The target is the phosphonate C-P lyase system protein PhnH from Thermodesulfobacteriota.

Target sequence: MDSSRIIREHLTFRVLLQAMSHPGRVYPLPDFPKDWPIAVGFLGSVMDNEVGFAVIGDLELEKSIGLYTGSRRVAPEEADYLVLGNGHGSEKLTQVKRGSLEYPDTGATILYLVEELREGNGDIVLSGPGVDGTASLQIKGLPIAELHRLRQVNSEFPLGVDAVFLDEHKRIACIPRSSRIGVN

Starting minibinder: DEEEIKKLFKETLKDLADASDGFYYYIFIKLLRFDKHINERFVSRFGGGDNEMVEDVEKLEEEARKEYRRRR

Backbone model:
């Protein structure tokens, strides 16, 4: 692995840190190799052979993730990372790992592949830690029912999941389990 | 180069420590494990710094878990 890859992976980590710390804000990812699906670039920076993943609604992406990361494909209920293809929500969110009181960090990270993220003027209103007052977000390509599922899955804090949304323009926004989600 | 990468990693560990504001223990621990994996790749590839950066990440993770349990 050359030093440019290590730097790119570390910069991706810093973007994730910013996005999780400021729910509802939209951040650009570093550039990945042009041939790579955007999700593979992001997941290749955060996954390794010690974690399990599951993908819903995209068999080609599932193969690519396994090839590039060395991570094991597992059932959604065992996944550390659950990837949902563009336009898909998941009834399986009720079955994912939500952590435990002793080890809340073992809850899954959900990666939603969406069309477009926009700050402001949105149907999604976030509040809670990391937000000054409220933050407004639009997520084009996410079924409304999925927002309700996220609220339900995260209703027993500190148990829950942390959501990352990745759009087609290499930008992310996050909704961690600690955020209150309103839909207008 | 290697020295610039080491500086970047150390700045990130400081930012993680400073970003902790008491409620984010589960997210903080998850992000520390991710940063630990990045540091381990760096140490494995370059061999420099031996275990120092990995040990710094492990110390931060232990401190965060201890604080989470104290506040729980």
């Amino acid at each position: 692995m050359d030093s440019s890859r290590i730097i790119r992976e570390h910069l991706t980590f810093r973007v994730l840190l910013q996005a999780m710390s400021h729910p509802g804000r939209v951040y650009p990812l570093p550039d990945f190799p042009k041939d790579w699906p955007i999700a593979v670039g992001f997941l290749g920076s955060v996954m390794d052979n010690e974690v399990g993943f599951a993908v819903i609604g995209d068999l080609e992406l599932e193969k690519s993730i396994g090839l590039y990361t060395g991570s094991r494909r597992v059932a959604p209920e065992e996944a550390d990372y659950l990837v949902l293809g563009n336009g898909h929500g998941s009834e399986k969110l009720t079955q994912v790992k939500r952590g435990s009181l002793e080890y809340p960090d073992t809850g899954a990270t959900i990666l939603y592949l969406v069309e477009e993220l926009r700050e402001g003027n949105g149907d999604i209103v976030l509040s809670g830690p990391g937000v000054d007052g409220t933050a407004s977000l639009q997520i084009k390509g996410l079924p409304i029912a999925e927002l309700h599922r996220l609220r339900q899955v995260n209703s027993e804090f500190p148990l829950g999941v942390d959501a990352v949304f990745l759009d087609e323009h290499k930008r992310i926004a996050c909704i961690p389990r600690s955020s209150r989600i309103g839909v207008n | 180069d290697e020295e610039e990468i080491k500086k970047l990693f150390k700045e990130t560990l400081k930012d993680l420590a400073d970003a902790s504001d008491g409620f984010y223990y589960y997210i903080f621990i998850k992000l520390l494990r991710f940063d630990k994996h990045i540091n381990e790749r760096f140490v494995s590839r370059f061999g420099g710094g031996d275990n120092e950066m990995v040990e710094d990440v492990e110390k931060l993770e232990e401190e965060a878990r201890k604080e989470y349990r104290r506040r729980r």

Every structure and outcome here is a model's prediction, and none has been tested by experiment.

What happens when the binder takes on E4F, D15E, I27L and D35Y together? Its Glu4 has no lasting contact, while Asp15 forms a salt bridge with the target's Arg14, Ile27 rests on Pro176 and Asp35 lies against Phe13. Predicted binding is stronger, and this design becomes the baseline. Glu15 keeps the bridge, Phe4 reaches the target's Ile7, Leu27 adds Met20, and Tyr35 meets Phe13 while hydrogen bonding to His10. Better coverage of nonpolar surface may explain the gain, though no single substitution can be credited.

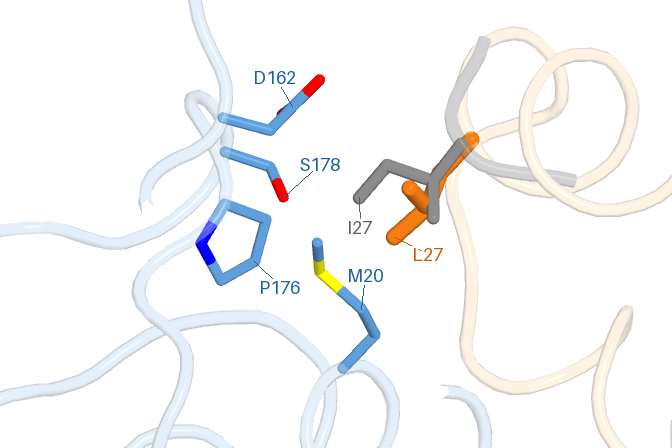
I27L near the target's Met20 and Pro176, with the old side chain in gray, the new one in orange and target residues in blue. Only one of the repeated predictions is pictured each time, with dashes for its possible hydrogen bonds; the description keeps to bonds found in a majority of the models.

How do L16F, F23R, Y24W and Y26T fare? The binder's Leu16 and Phe23 share the target's Leu17, Tyr24 touches Pro129, Phe157 and Ser178, and Tyr26 lies among Pro104, Phe157, Asp162 and Arg177, hydrogen bonding to Asp162 and the Arg177 backbone. The design scores far below the baseline. Phe16 preserves its contacts, but Arg23 disengages, Trp24 shifts away from Phe157 and Thr26 retains only Pro104. Disrupting this aromatic cluster probably accounts for the drop.

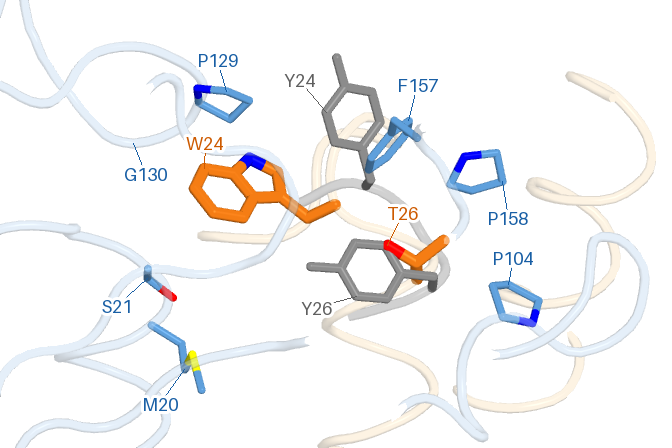
Y26T and Y24W near the target's Pro104, Pro129 and Phe157.

What does A17V do alone? The binder's Ala17, in its first helix, makes no regular contact with PhnH. Predicted binding is much stronger, and the substitution joins the baseline. Val17 stays clear of the target too, and the binder's Leu27 loses touch with the target's Pro176, so contacts don't explain the result. Better packing within the binder is one possibility.

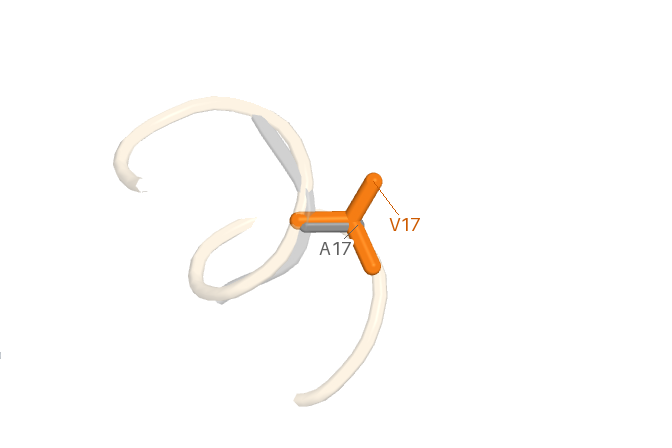
A17V, with no target residue close enough to draw.

What about Y24S? The binder's Tyr24 sits in a loop, against the target's Pro129, Phe157 and Ser178. This trial scores below the baseline. Ser24 only grazes those residues, suggesting that the tyrosine ring fits this patch in a way a small polar side chain cannot.

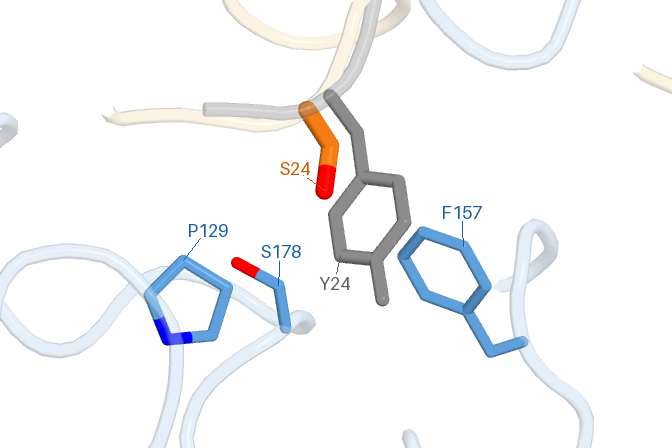
Y24S beside the target's Pro129, Phe157 and Ser178.

And F23T, next door? The binder's Phe23 leans on the target's Leu17. Predicted binding is far weaker. Thr23 fails to hold any contact, like Arg23 earlier. The phenyl ring likely provides hydrophobic cover for Leu17 and may also support the binder's loop.

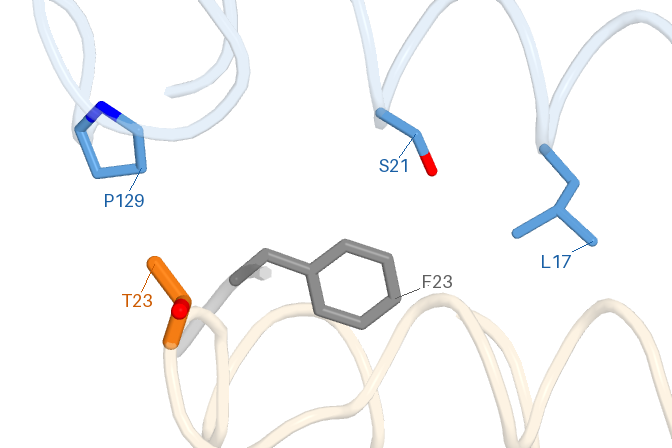
F23T near the target's Leu17, Ser21 and Pro129.

What follows from D1Y, L8I, K30A and L31S? The binder's Asp1 skims the target's Ser3, Leu8 meets Ile7 and His10, and Leu31 nestles against Phe13, Leu16 and Met20. Its Lys30 pairs with the target's Asp162 and hydrogen bonds to Thr109 and the backbone of Gly107 and Ala108. The result falls far below the baseline. The model cannot place the binder reliably, so new contacts are unknown. Removing a polar anchor and its hydrophobic neighbor together is a plausible cause.

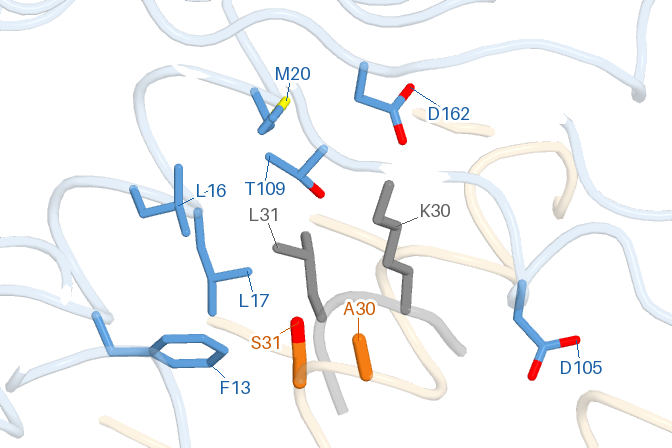
K30A and L31S near the target's Phe13, Met20, Thr109 and Asp162.

Where do R41S, F46H, Y68F and R72L lead? The binder's Arg41 bridges to the target's Glu9 and hydrogen bonds to the backbone of Gly44, Ser45 and Met47. Its Phe46 touches the target's Ser3, while Tyr68 and Arg72 both bond to the Leu101 backbone. Predicted binding weakens sharply. Ser41, His46 and Leu72 make only glancing contact, and Phe68 sits against the target's Pro104 and Pro158 with no hydroxyl to offer. The lost polar links probably matter.

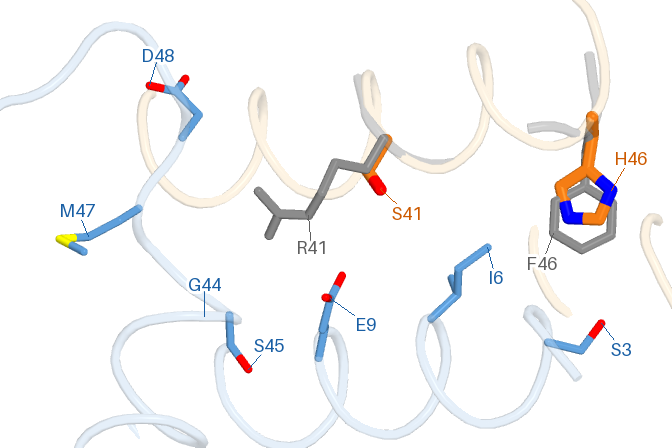
R41S and F46H near the target's Ser3, Ile6, Glu9 and Met47.

How does the pair E15K and L31M compare? The binder's Glu15 forms a salt bridge with the target's Arg14, and Leu31 contacts Phe13, Leu16 and Met20. The pair scores below the baseline. Lys15 puts a positive charge beside Arg14, while Met31 trades Met20 for Leu17. Repulsion is a likely contributor, although the altered packing could also count.

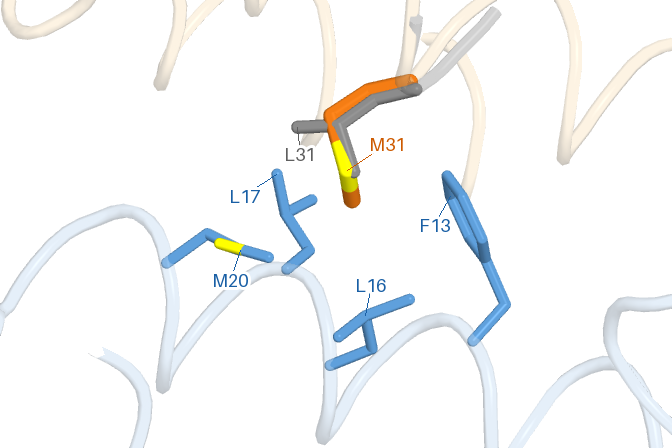
L31M among the target's Phe13, Leu16, Leu17 and Met20.

What comes of A19F, L27I, Y35P and R41W? The binder's Ala19 brushes the target's Leu17 and Ser21, Leu27 touches Met20, Tyr35 engages His10 and Phe13, and Arg41 holds Glu9 and nearby backbone. Predicted binding is much weaker. Phe19 reaches the target's Ser21, but Ile27 loosens, Pro35 disengages, and Trp41 turns toward Met1 and Ile6, giving up the salt bridge. Proline may also distort the binder's second helix.

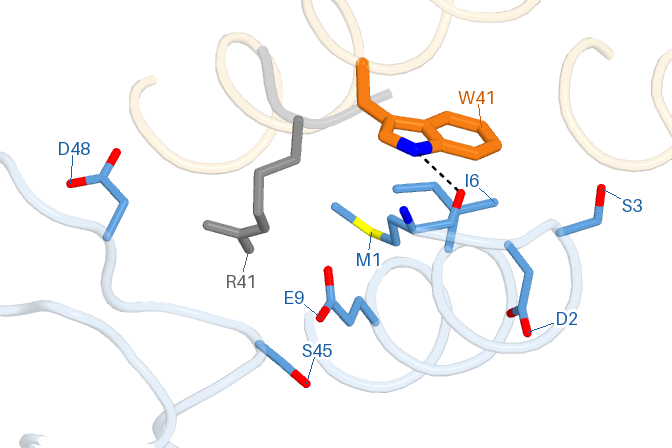
R41W near the target's Met1, Ile6 and Glu9.

What is the effect of Y26D with R45W? The binder's Tyr26 lies against the target's Phe157 and hydrogen bonds to Asp162, while Arg45 touches Met1. The design lands below the baseline. Trp45 finds the target's Asp2 and Ile6. Asp26 gains a salt bridge with Arg177, but it leaves Phe157 and brings negative charge close to Asp162, costs that may outweigh the new bridge.

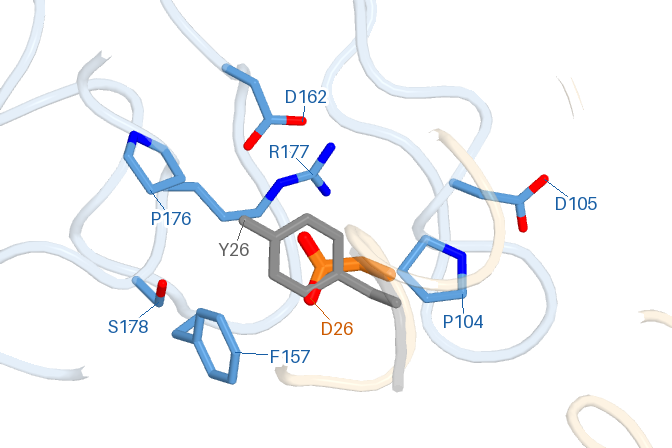
Y26D near the target's Phe157, Asp162 and Arg177.

What if L27W and F42W bring in tryptophans? The binder's Leu27 rests on the target's Met20, and Phe42 on Ile6. Predicted binding drops steeply. Trp42 keeps Ile6, but Trp27 finds no stable partner, and the neighboring Tyr26 loses its hydrogen bonds to the target's Asp162 and Arg177. The bulky ring at position 27 may be pushing that neighbor out of place.

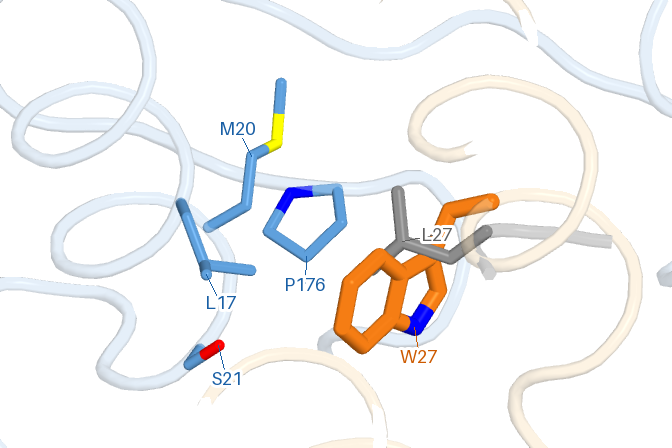
L27W near the target's Met20 and Pro176.

How does the design respond to F9L, Y26L, L31P and R69W? The binder's Phe9 grazes the target's His10, Tyr26 bonds to Asp162, Leu31 sits against Phe13, Leu16 and Met20, and Arg69 links to Glu102 and Tyr103. It scores far below the baseline. The modelled complex is too uncertain to read contacts from, but a mid-helix proline and the missing tyrosine are reasonable suspects.

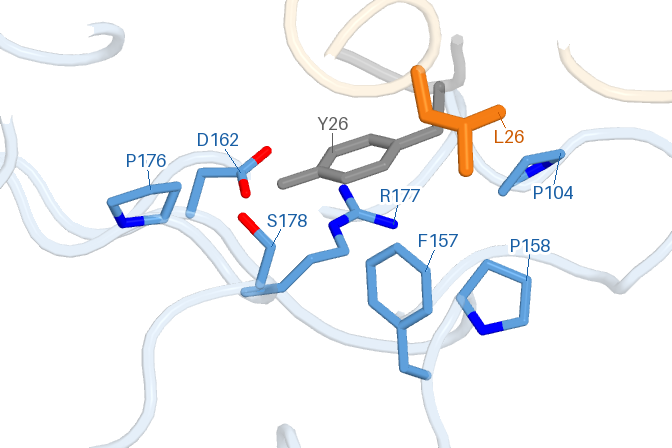
Y26L near the target's Pro104, Phe157, Asp162 and Arg177.

What do E15A and R33A change? The binder's Glu15 and Arg33 form salt bridges with the target's Arg14 and Asp105, respectively. Predicted binding is weaker. Neither alanine makes much contact, and the binder's Glu11 also lets go of Arg14. Charge pairing appears useful, though this trial cannot separate the two sites.

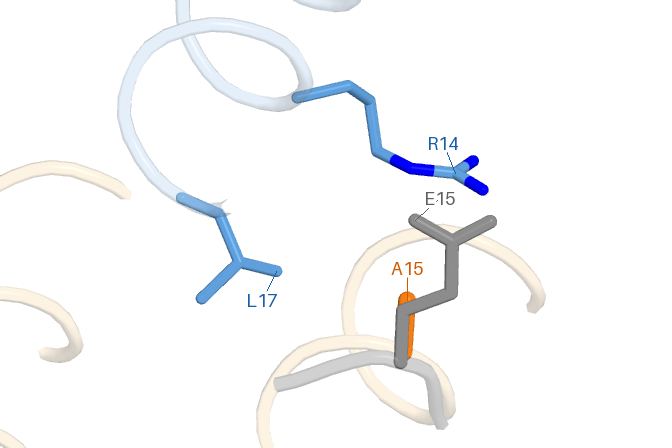
E15A near the target's Arg14 and Leu17.

What about L8M, E11D, Y26F and L31S? The binder's Leu8 touches the target's Ile7 and His10, Glu11 pairs with Arg14, Tyr26 bonds to Asp162, and Leu31 covers Phe13, Leu16 and Met20. The combination scores well below the baseline. Met8 keeps its partners, but the shorter Asp11 misses Arg14, Phe26 lacks the bonding hydroxyl, and Ser31 holds only Phe13. These losses probably add up.

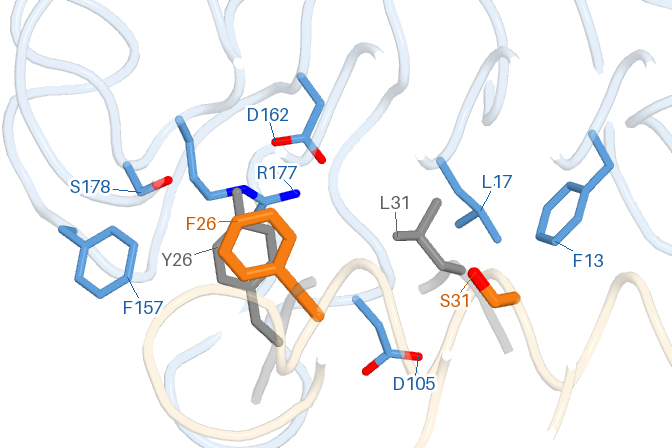
Y26F and L31S near the target's Phe13, Phe157 and Asp162.

How does Y26F fare alongside I29V, F34L and R45A? Besides Tyr26 with its hydrogen bonds, this alters the binder's Ile29 on the target's Asp105, Phe34 on Phe13, Leu16 and Tyr81, and Arg45 on Met1. Predicted binding is weaker. Val29 and Ala45 keep their partners, and Leu34 meets the target's Phe13 and Val46. Phe26 stays against Phe157 but no longer bonds to Asp162 or Arg177, again hinting that the hydroxyl matters.

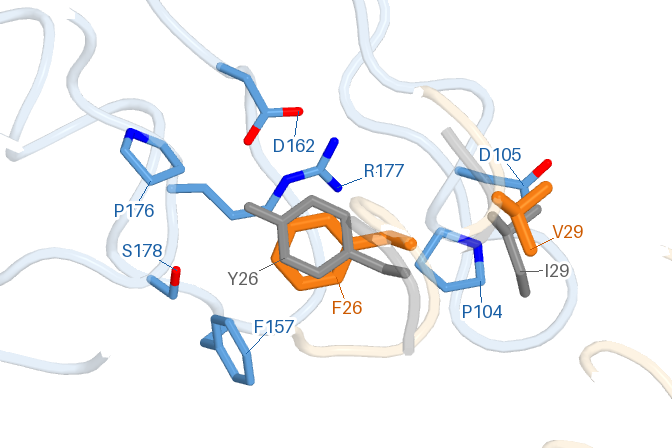
Y26F and I29V near the target's Asp105, Phe157 and Asp162.

What happens with F34I and H37G? The binder's Phe34 touches the target's Phe13, Leu16 and Tyr81, and His37 hydrogen bonds to Asp48. This design scores above the baseline and replaces it. Ile34 settles against the target's Phe13 and Val46, Gly37 gives up the hydrogen bond, and the binder's Glu40 is no longer close to Asp48. Less repulsion or a better fit may help, but Leu34 showed the same contacts and relief in the previous trial, so the cause is uncertain.

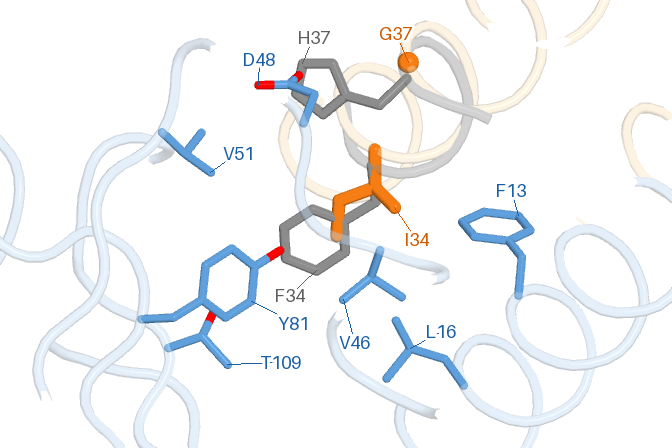
F34I and H37G near the target's Phe13, Val46, Asp48 and Tyr81.

Where do I29V, R33K, R41S and Y68F leave the design? The binder's Ile29 and Arg33 meet the target's Asp105, Arg41 holds Glu9 and the backbone of Ser45 and Met47, and Tyr68 bonds to the Leu101 backbone. Predicted binding is far weaker. Val29 and Lys33 preserve their interactions, whereas Ser41 and Phe68 disengage. That latter pair also appeared in an earlier steep drop, making it the likelier cause.

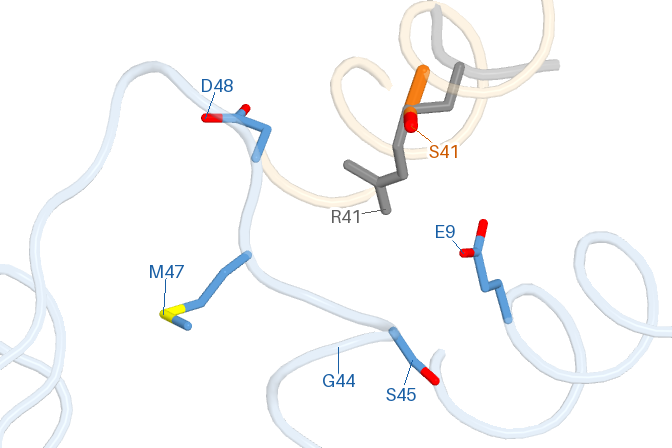
R41S near the target's Glu9, Ser45 and Met47.

The best design carries E4F, D15E, A17V, I27L, F34I, D35Y and H37G. It scores far above the start, with a confidently predicted interface.

Final sequence: DEEFIKKLFKETLKELVDASDGFYYYLFIKLLRIYKGINERFVSRFGGGDNEMVEDVEKLEEEARKEYRRRR

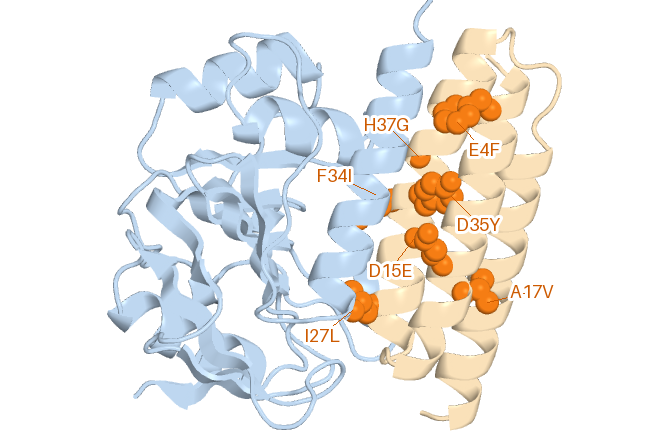
The final complex, with the target in pale blue, the binder in pale orange and the side chains that differ from the start as orange spheres.

The predictions favor a hydrophobic center over the target's Phe13, Leu16, Leu17 and Met20, supplied by the binder's Leu16, Phe23, Leu27, Leu31 and Ile34. Single substitutions give the clearest evidence: phenylalanine at binder position 23, tyrosine at 24 and, away from the interface, valine at 17.

The remaining preferences are inferred from combined substitutions. Tyrosines at 26, 35 and 68 offer both a ring and a hydrogen bond, to the target's Asp162, His10 and Leu101 backbone respectively. Glutamates at 11 and 15 suit the target's Arg14, while the binder's Lys30, Arg33 and Arg41 complement Asp162, Asp105 and Glu9. The predictions disfavor small polar residues at 23, 24, 31 and 41, tryptophan at 27, proline in the second helix, and like charges facing the target's Arg14 or Asp162.